Substitutions in a minibinder directed at a putative LacI-family transcriptional regulator from Flavobacteriaceae

Target sequence: MLSSAVTLKDIARLSGYSVSTVSKALNDMPDINSKTKQNIKLLADAHNYIPNNHAVALRKQKTKMVAVILPSINESFYSCFLHYIEKVARKHNYRIIIFQSFEEDTIEDDCLRSITDGSTDGAFILSSTFRPVYKSYENFPVVHIDRVVSDDMKVLKHYCIDKFEMLLQQINFA

Starting binder sequence: SKSLFERFLDALDEAEKNPDLFDEARSLYREGMADPGISQAEKREFYANMFPGIDRHWAQVFASQ

In silico complex, binder last:
Amino acid sequence: MLSSAVTLKDIARLSGYSVSTVSKALNDMPDINSKTKQNIKLLADAHNYIPNNHAVALRKQKTKMVAVILPSINESFYSCFLHYIEKVARKHNYRIIIFQSFEEDTIEDDCLRSITDGSTDGAFILSSTFRPVYKSYENFPVVHIDRVVSDDMKVLKHYCIDKFEMLLQQINFA
Amino acid sequence: SKSLFERFLDALDEAEKNPDLFDEARSLYREGMADPGISQAEKREFYANMFPGIDRHWAQVFASQ
């Protein structure tokens, strides 16, 4: 009556492939032969395999949300950054959530806890200084943005394109 | 006969001398990341170099303003 569910290891044993191969096939990895993928998928379906619980689901599911933690939306640099970063994010089917720290470390700490509860895939942190608390989040996708002054909107646009790409690759390779 | 990754590293080095050349590094990076023949481990090497490369590039651009 206890756990009778078919596991990934069971599918590997039944198929004759390694657990790694079965996992790659069920996740549609491109480095697995398409006939092999189909056979493994059919075998999994035939045995009512339900994908691994929390670990696999978390790795596959993205919220498609990125946080932006910044001191204040009332400063020109930060509002211009938001303008361009949201345009770039939309091209990647991402939405943004904005948090204002108001230049207070305790508020920033609350923001950091809010973005790492599973609601976002990653974050931009706009700060001119590294704070030791950031080490507690080193395994979460984060790009730090130093405050810069630029009158050239093309410069800022390309900066945001580059910075979003950096964050996106951290998200995809996390 | 340099590999794509070696050409990418060269492009990053040249862009440090002349920021106008950074577009070549971007192009080679995108080519590497899109190449199905390059393993995940190799793609991590592209990413690991591009991350600081972008930071160095923008430090130069903003310093010239």
């Amino acid at each position: 009556m206890l756990s009778s569910a078919v596991t990934l290891k069971d599918i590997a044993r039944l198929s004759g492939y390694s657990v790694s191969t079965v996992s790659k096939a069920l996740n549609d990895m491109p480095d697995i032969n398409s006939k092999t993928k189909q056979n493994i998928k059919l075998l999994a379906d035939a045995h009512n395999y339900i994908p691994n619980n929390h670990a696999v689901a978390l790795r596959k599911q993205k919220t498609k949300m990125v946080a932006v933690i910044l001191p204040s939306i009332n400063e020109s640099f930060y509002s211009c950054f938001l303008h361009y970063i949201e345009k770039v994010a939309r091209k990647h089917n991402y939405r943004i959530i904005i948090f204002q720290s108001f230049e207070e470390d305790t508020i920033e700490d609350d923001c950091l806890r809010s973005i790492t509860d599973g609601s976002t895939d990653g974050a931009f942190i706009l700060s001119s200084t590294f704070r030791p608390v950031y080490k507690s989040y080193e395994n979460f996708p984060v790009v730090h943005i130093d405050r810069v002054v630029s009158d050239d909107m093309k410069v800022l646009k390309h900066y945001c394109i580059d910075k979003f790409e950096m964050l996106l690759q951290q998200i995809n390779f996390a | 006969s340099k590999s794509l990754f070696e050409r990418f590293l060269d492009a990053l080095d040249e862009a440090e001398k002349n920021p106008d050349l950074f577009d070549e590094a971007r192009s080679l990076y995108r080519e590497g990341m899109a190449d199905p023949g390059i393993s995940q481990a190799e793609k991590r090497e592209f990413y690991a170099n591009m991350f600081p490369g972008i930071d160095r590039h923008w430090a130069q651009v903003f310093a010239s303003q």

All structures and binding effects described here are computed, and none has been measured.

Mutant Y29K/R44W/W58I/Q65Y is annotated as strongly affinity-reducing in the prediction. In the starting binder, Trp58 of helix 3 lies against target Val155, His158 and Tyr159 and hydrogen-bonds to Asp162. Isoleucine offers neither the broad ring nor the donor, which may contribute, but the mutant cannot be placed reliably on the target, so its contacts are unknown.

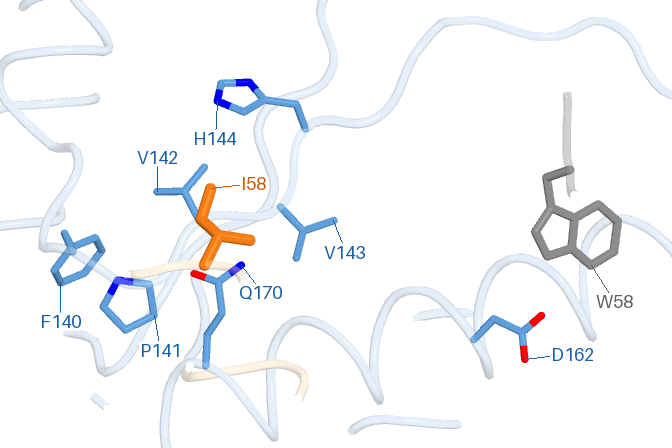
W58I overlaid on the earlier pose near target Val143, His144 and Asp162, with the old side chain gray, the new one orange and target residues blue. Here and below, any dashes link polar atoms that lie close in one sampled model; the text counts only contacts that most of the models share.

For F22R/Y29G/D55N, predicted binding deteriorates sharply relative to the working design, still the starting binder. Neutral asparagine cannot keep the salt bridge from binder Asp55 to target Lys163, and glycine removes the ring resting on target Glu165. Either loss could matter; no dependable pose emerges to distinguish them.

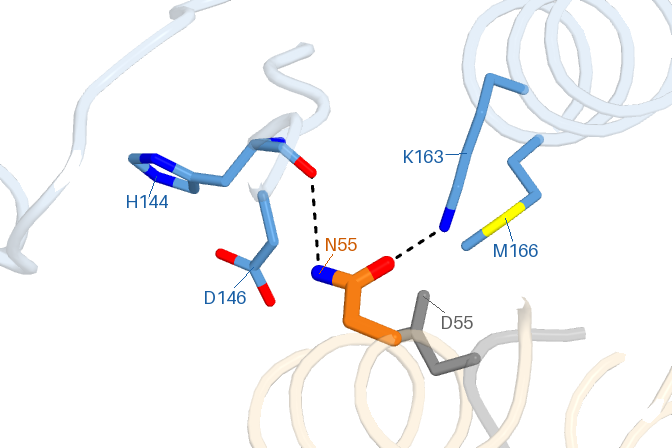
D55N with target Asp146, Lys163 and Met166.

Against the working design, Y29L/Y47L/F62Y is predicted to be much weaker. The leucines replace rings that cover target Glu165, Gln169 and Gln170. Binder Phe62 sits among target Val148, Val155 and Tyr159, a largely nonpolar patch where an added hydroxyl may be costly to bury.

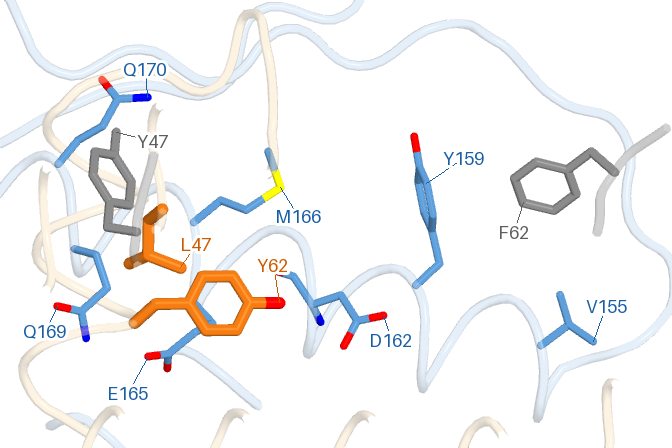
F62Y and Y47L overlaid on the earlier pose near target Val155, Tyr159, Gln169 and Gln170.

Y29K/I54Y/Q65N is classed as heavily reducing predicted affinity. Binder Ile54, in helix 3, fits against target Asp162 and Met166, and tyrosine may be too large there. The simultaneous loss of the binder's Tyr29 ring and the uncertain placement leave the cause open.

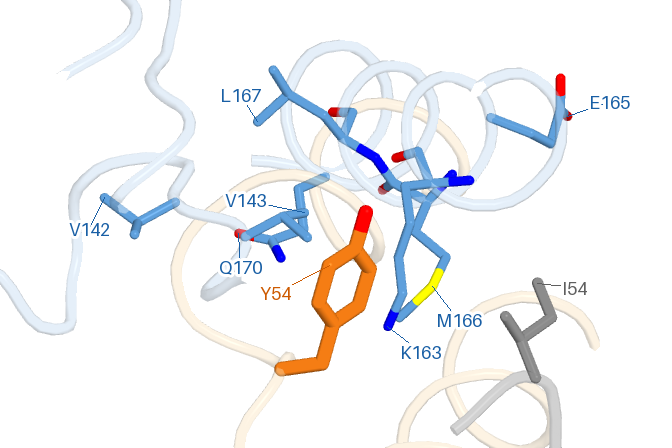
I54Y overlaid on the earlier pose near target Lys163, Met166 and Leu167.

With R44L/I54H, modelled binding falls far below that of the working design. Binder Arg44 lies along target Phe173 and hydrogen-bonds to its backbone, a bond that a leucine side chain cannot make. Histidine also brings a polar ring to the aliphatic contact with target Met166.

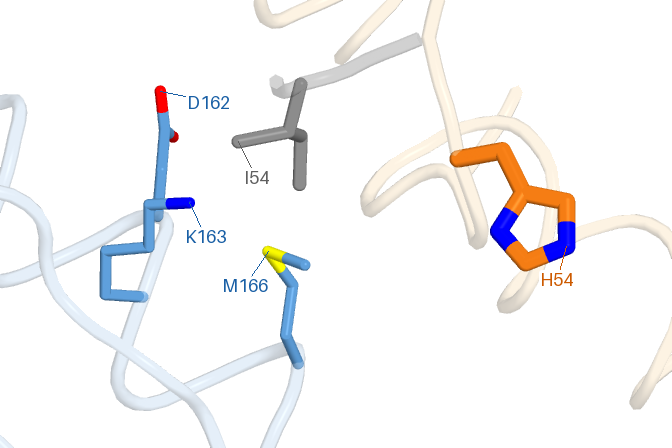
I54H overlaid on the earlier pose near target Asp162, Lys163 and Met166.

R26N/M33V/K43I/W58Y is expected to bind much more weakly than the working design. Asparagine gives up the salt bridge from Arg26, in binder helix 2, to target Asp162, while branched side chains replace the flexible Met33 and Lys43 beside target Phe173. The mutant has no credible pose, and the part played by binder Tyr58 cannot be separated.

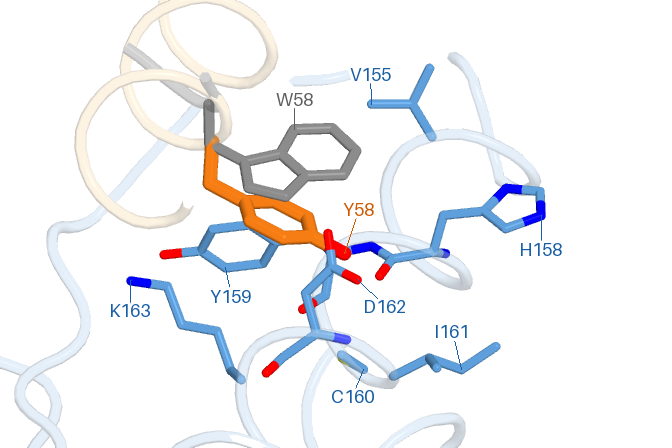
W58Y overlaid on the earlier pose near target Val155, His158, Tyr159 and Asp162.

The prediction marks Q40I/Y47H/W58R as strongly affinity-reducing. Binder Gln40 only grazes the target, so the changes to the two aromatic residues are likelier causes. Arginine could in principle pair with target Asp162, but is a poor substitute for a ring against Val155 and Tyr159.

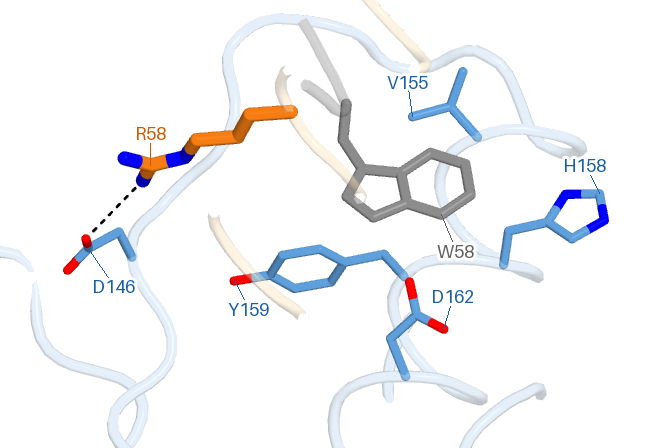
W58R with target Val155, His158, Tyr159 and Asp162.

For M33Y/D55Q, computed binding worsens greatly. Glutamine removes the charge that pairs with target Lys163, and tyrosine adds rigid bulk beside target Phe173. The result agrees with the earlier mutant containing D55N, although neither isolates the salt bridge.

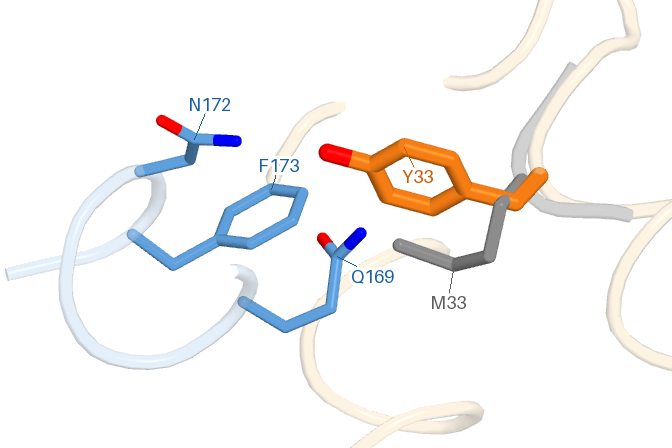
M33Y overlaid on the earlier pose near target Gln169, Asn172 and Phe173.

Compared with the working design, R26L/K43N/Y47I/I54L is far weaker in the model. It forfeits the salt bridge to target Asp162 and shortens the side chains that meet target Gln169, Gln170 and Phe173. These combined losses may explain why no reliable binding mode is found.

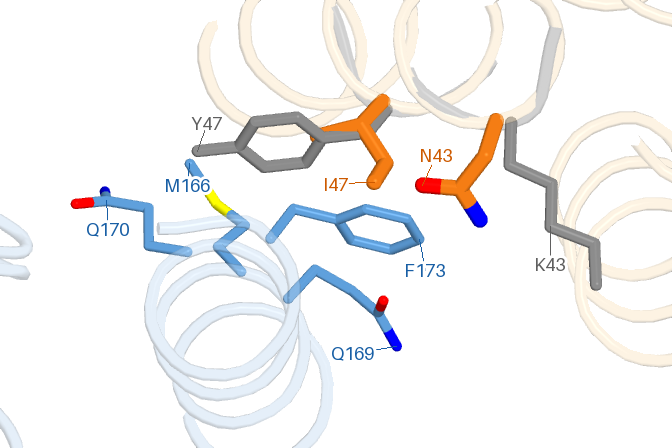
Y47I and K43N overlaid on the earlier pose near target Gln169, Gln170 and Phe173.

K43H/W58Y is annotated as affinity-enhancing in the prediction and becomes the working design. Like the tryptophan, binder Tyr58 contacts target Tyr159 and hydrogen-bonds to Asp162, but it adds hydrogen bonds to the backbone of target His158 and Tyr159. Binder His43 only brushes target Phe173, where lysine packed against it.

The pose shifts: binder Tyr47 moves from target Gln169 and Gln170 to Phe173, which binder Met33 leaves, while binder Phe51 reaches target Gln169 and binder Val61 reaches target Val155. The backbone bonds plausibly account for the gain, though W58Y is not tested alone. Its earlier poor showing probably reflects the accompanying substitutions.

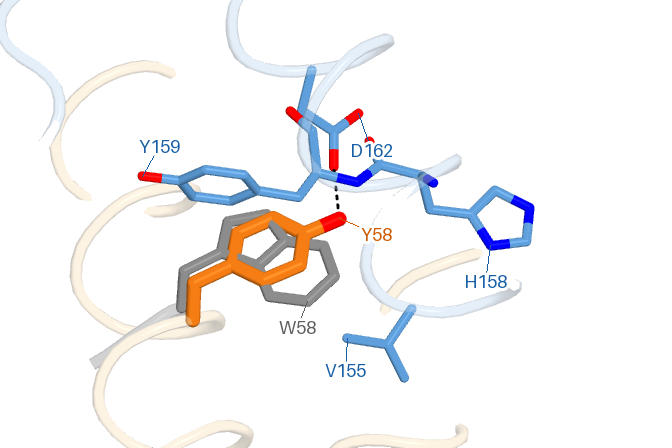
W58Y with target Val155, His158, Tyr159 and Asp162.

With M33I/Y47N/I54V, predicted binding improves, and all three substitutions are carried forward. Binder Ile33 packs against target Gln169, which methionine scarcely reached, and the smaller Val54 retains contact with target Asp162 and Met166. Binder Asn47 gives up the contact with target Phe173, but binder His43 now lies against that ring and hydrogen-bonds to Gln169. At target Glu165, a salt bridge from binder Arg30 replaces a hydrogen bond from binder Tyr29. Smaller side chains may let the helices settle more favorably.

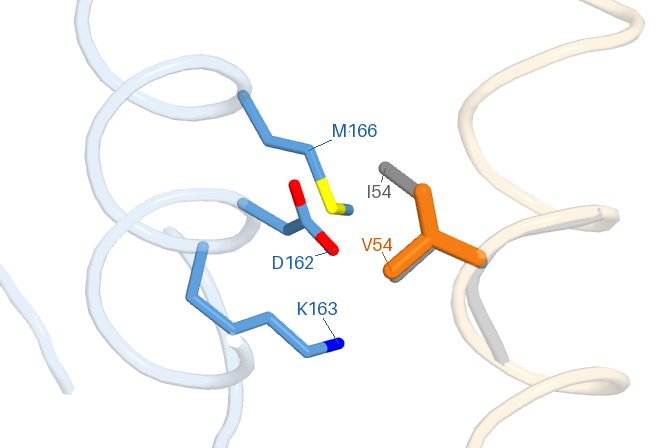
I54V with target Asp162, Lys163 and Met166, the old binder overlaid on the new pose.

Set against this working design, Q40E/N47Y is predicted to be much weaker. Binder Gln40 lies at the edge of target Phe173 and Ala174, and Asn47 only skims target Gln169, so the old contacts explain little. A negative charge near the end of the target chain may be unfavorable, or tyrosine may crowd binder His43.

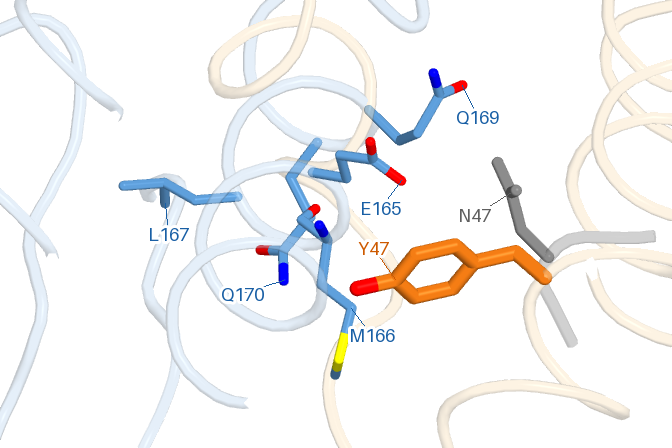
N47Y overlaid on the earlier pose near target Met166, Gln169 and Gln170.

R26Y/N47L is classed as severely reducing computed affinity. Binder Asn47 has little contact to lose, whereas tyrosine cannot reproduce the salt bridge from Arg26 to target Asp162. That charge pair is the likelier explanation, although the mutant's placement is unresolved.

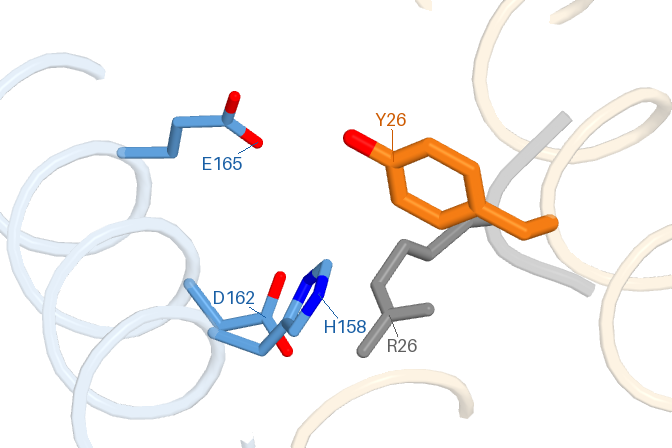
R26Y overlaid on the earlier pose near target His158, Asp162 and Glu165.

For R30E/Y58V, expected binding deteriorates steeply. Glutamate puts a like charge opposite target Glu165, the former partner of binder Arg30. Valine lacks the reach and hydroxyl with which binder Tyr58 engages target His158, Tyr159 and Asp162, so both substitutions could contribute.

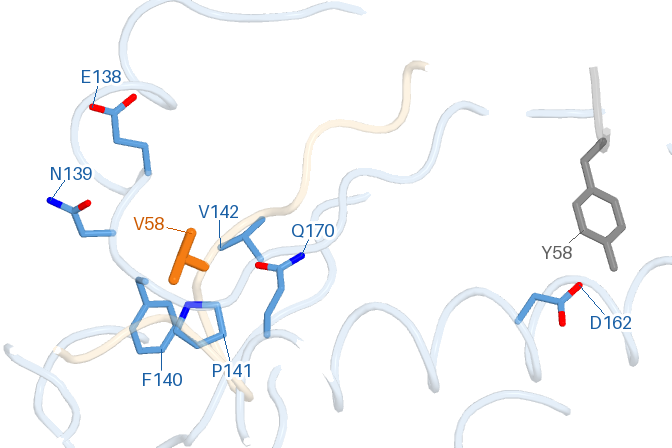
Y58V overlaid on the earlier pose near target Phe140, Val142 and Asp162.

S1P/E14R/H43K/N47Y is predicted to be stronger than the working design and replaces it. Binder Tyr47, unlike asparagine, spreads across target Met166, Gln169, Gln170 and Phe173, hydrogen-bonding to Gln170 and the Met166 backbone. Binder Lys43 stays against target Phe173 but loses the histidine's bond to Gln169. Binder Tyr29 and Met50 also gain contact with target Met166, and Val54 with target Lys163.

Binder positions 1 and 14 make no persistent target contact before or after, so any effect of theirs is probably indirect. The contrast with Q40E/N47Y suggests that the value of Tyr47 depends on the rest of the binder.

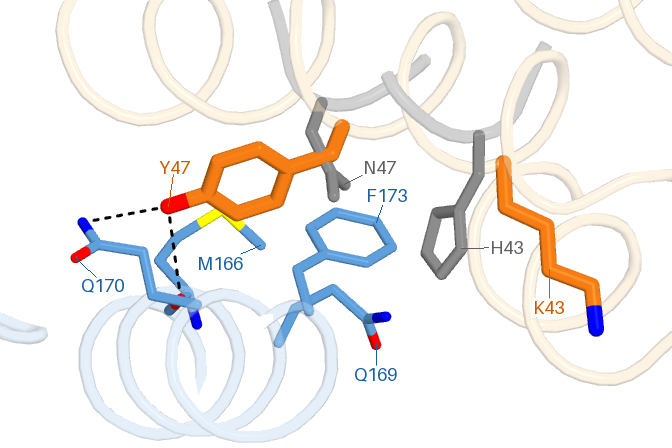
N47Y and H43K with target Met166, Gln169, Gln170 and Phe173.

The model marks K43M/Q65E as strongly affinity-reducing. Binder Gln65, the terminal residue, rests on target Ser150 and hydrogen-bonds to it. Glutamate loses the amide donor and may be repelled by target Asp151 and Asp152 in the same loop. Methionine could still cover target Phe173 but removes a positive charge; without a trustworthy pose, these explanations remain tentative.

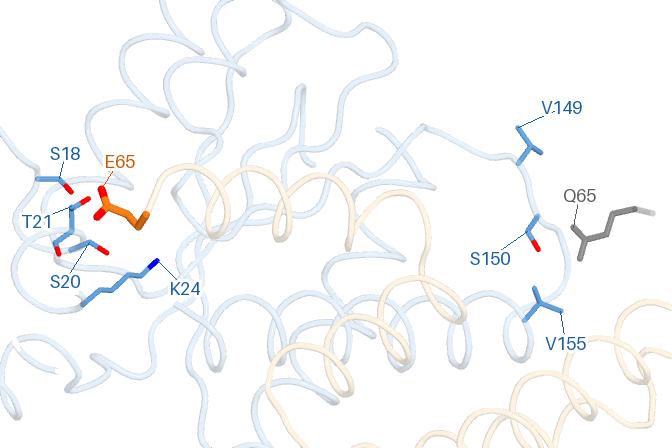
Q65E overlaid on the earlier pose near target Val149, Ser150 and Val155.

With R44W/Y58F, predicted binding declines greatly. Binder Trp44 still lies on target Phe173 but lacks the arginine's backbone hydrogen bond. The pose shifts, binder Lys43 leaves target Phe173, and binder Phe58 abandons the site at target Tyr159 and Asp162 for a glancing contact with Tyr134. The hydroxyl of Tyr58 may help fix the binder's orientation, though R44W confounds the comparison.

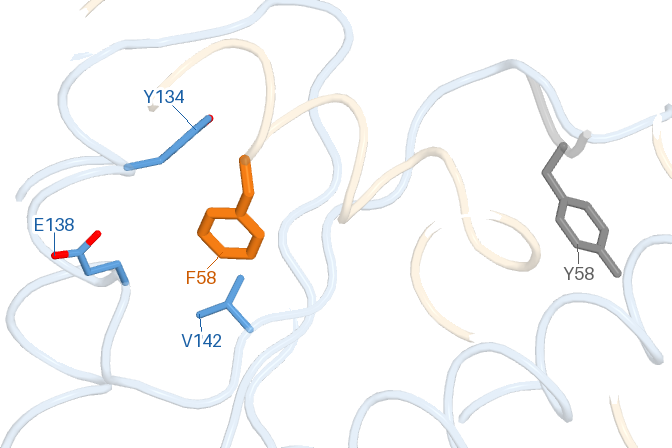
Y58F with target Tyr134, Glu138 and Val142, the old binder overlaid on the new pose.

Relative to the working design, Y58K/F62M is modelled as far weaker. Both substitutions trade rings for flexible chains at target Val155 and Tyr159, and binder Phe62 also covered target Val148 and Ser150. Lysine could pair with target Asp162, but charge probably cannot replace this aromatic packing.

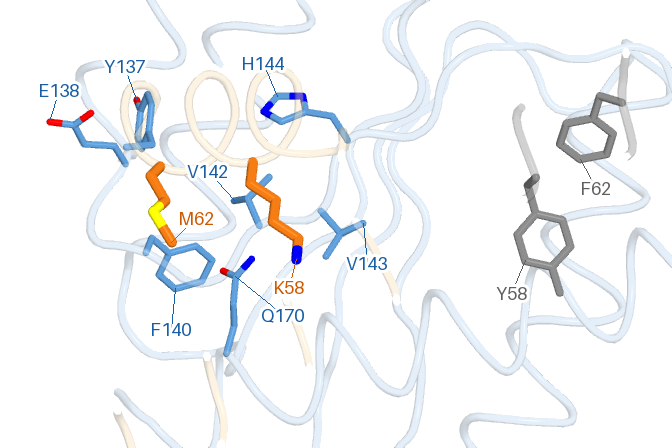
Y58K and F62M overlaid on the earlier pose near target Phe140, Val142 and Val143.

The best design overall is that obtained with S1P/E14R/H43K/N47Y, which is predicted to bind far better than the starting binder, through a confidently modelled interface. Because positions 43 and 47 revert, its net substitutions are S1P/E14R/M33I/I54V/W58Y.

Final binder sequence: PKSLFERFLDALDRAEKNPDLFDEARSLYREGIADPGISQAEKREFYANMFPGVDRHYAQVFASQ

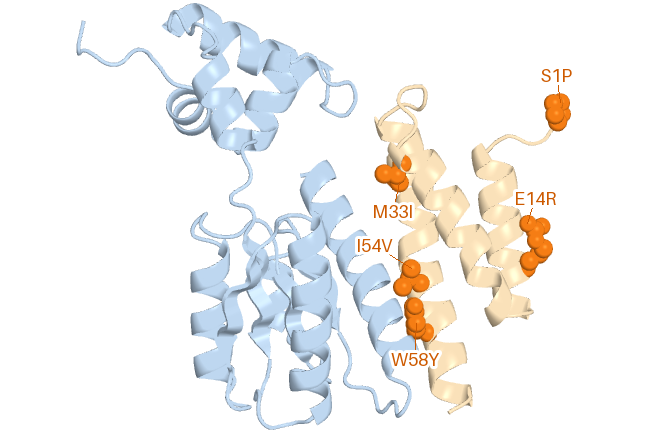
The final complex, with the target pale blue, the binder pale orange and side chains that differ from the start as orange spheres.

The predictions favor a binder that lays helices 2 and 3 along the helical stretch of the target from Val155 to Phe173. At one end, they favor a hydrogen-bonding ring, preferably tyrosine, at binder position 58 for target His158, Tyr159 and Asp162. Beside it, binder Val61 and Phe62 cover target Val155, and Gln65 bonds to target Ser150.

In the middle, they favor complementary charges: binder Arg26, Arg30 and Asp55 opposite target Asp162, Glu165 and Lys163, respectively. Target Met166 takes nonpolar contact from binder Tyr29, Met50, Phe51 and a compact Val54. At the other end, binder Ile33 and Tyr47 meet target Gln169, while Tyr47, Lys43 and Arg44 surround target Phe173, the arginine bonding to its backbone.

The predictions disfavor mutants that remove or reverse the paired charges, put a ring at binder position 54, lose the ring or donor at 58, replace Arg44 or Phe62, or add acids at 40 or 65. Since every mutant combines substitutions, each of these preferences is an inference.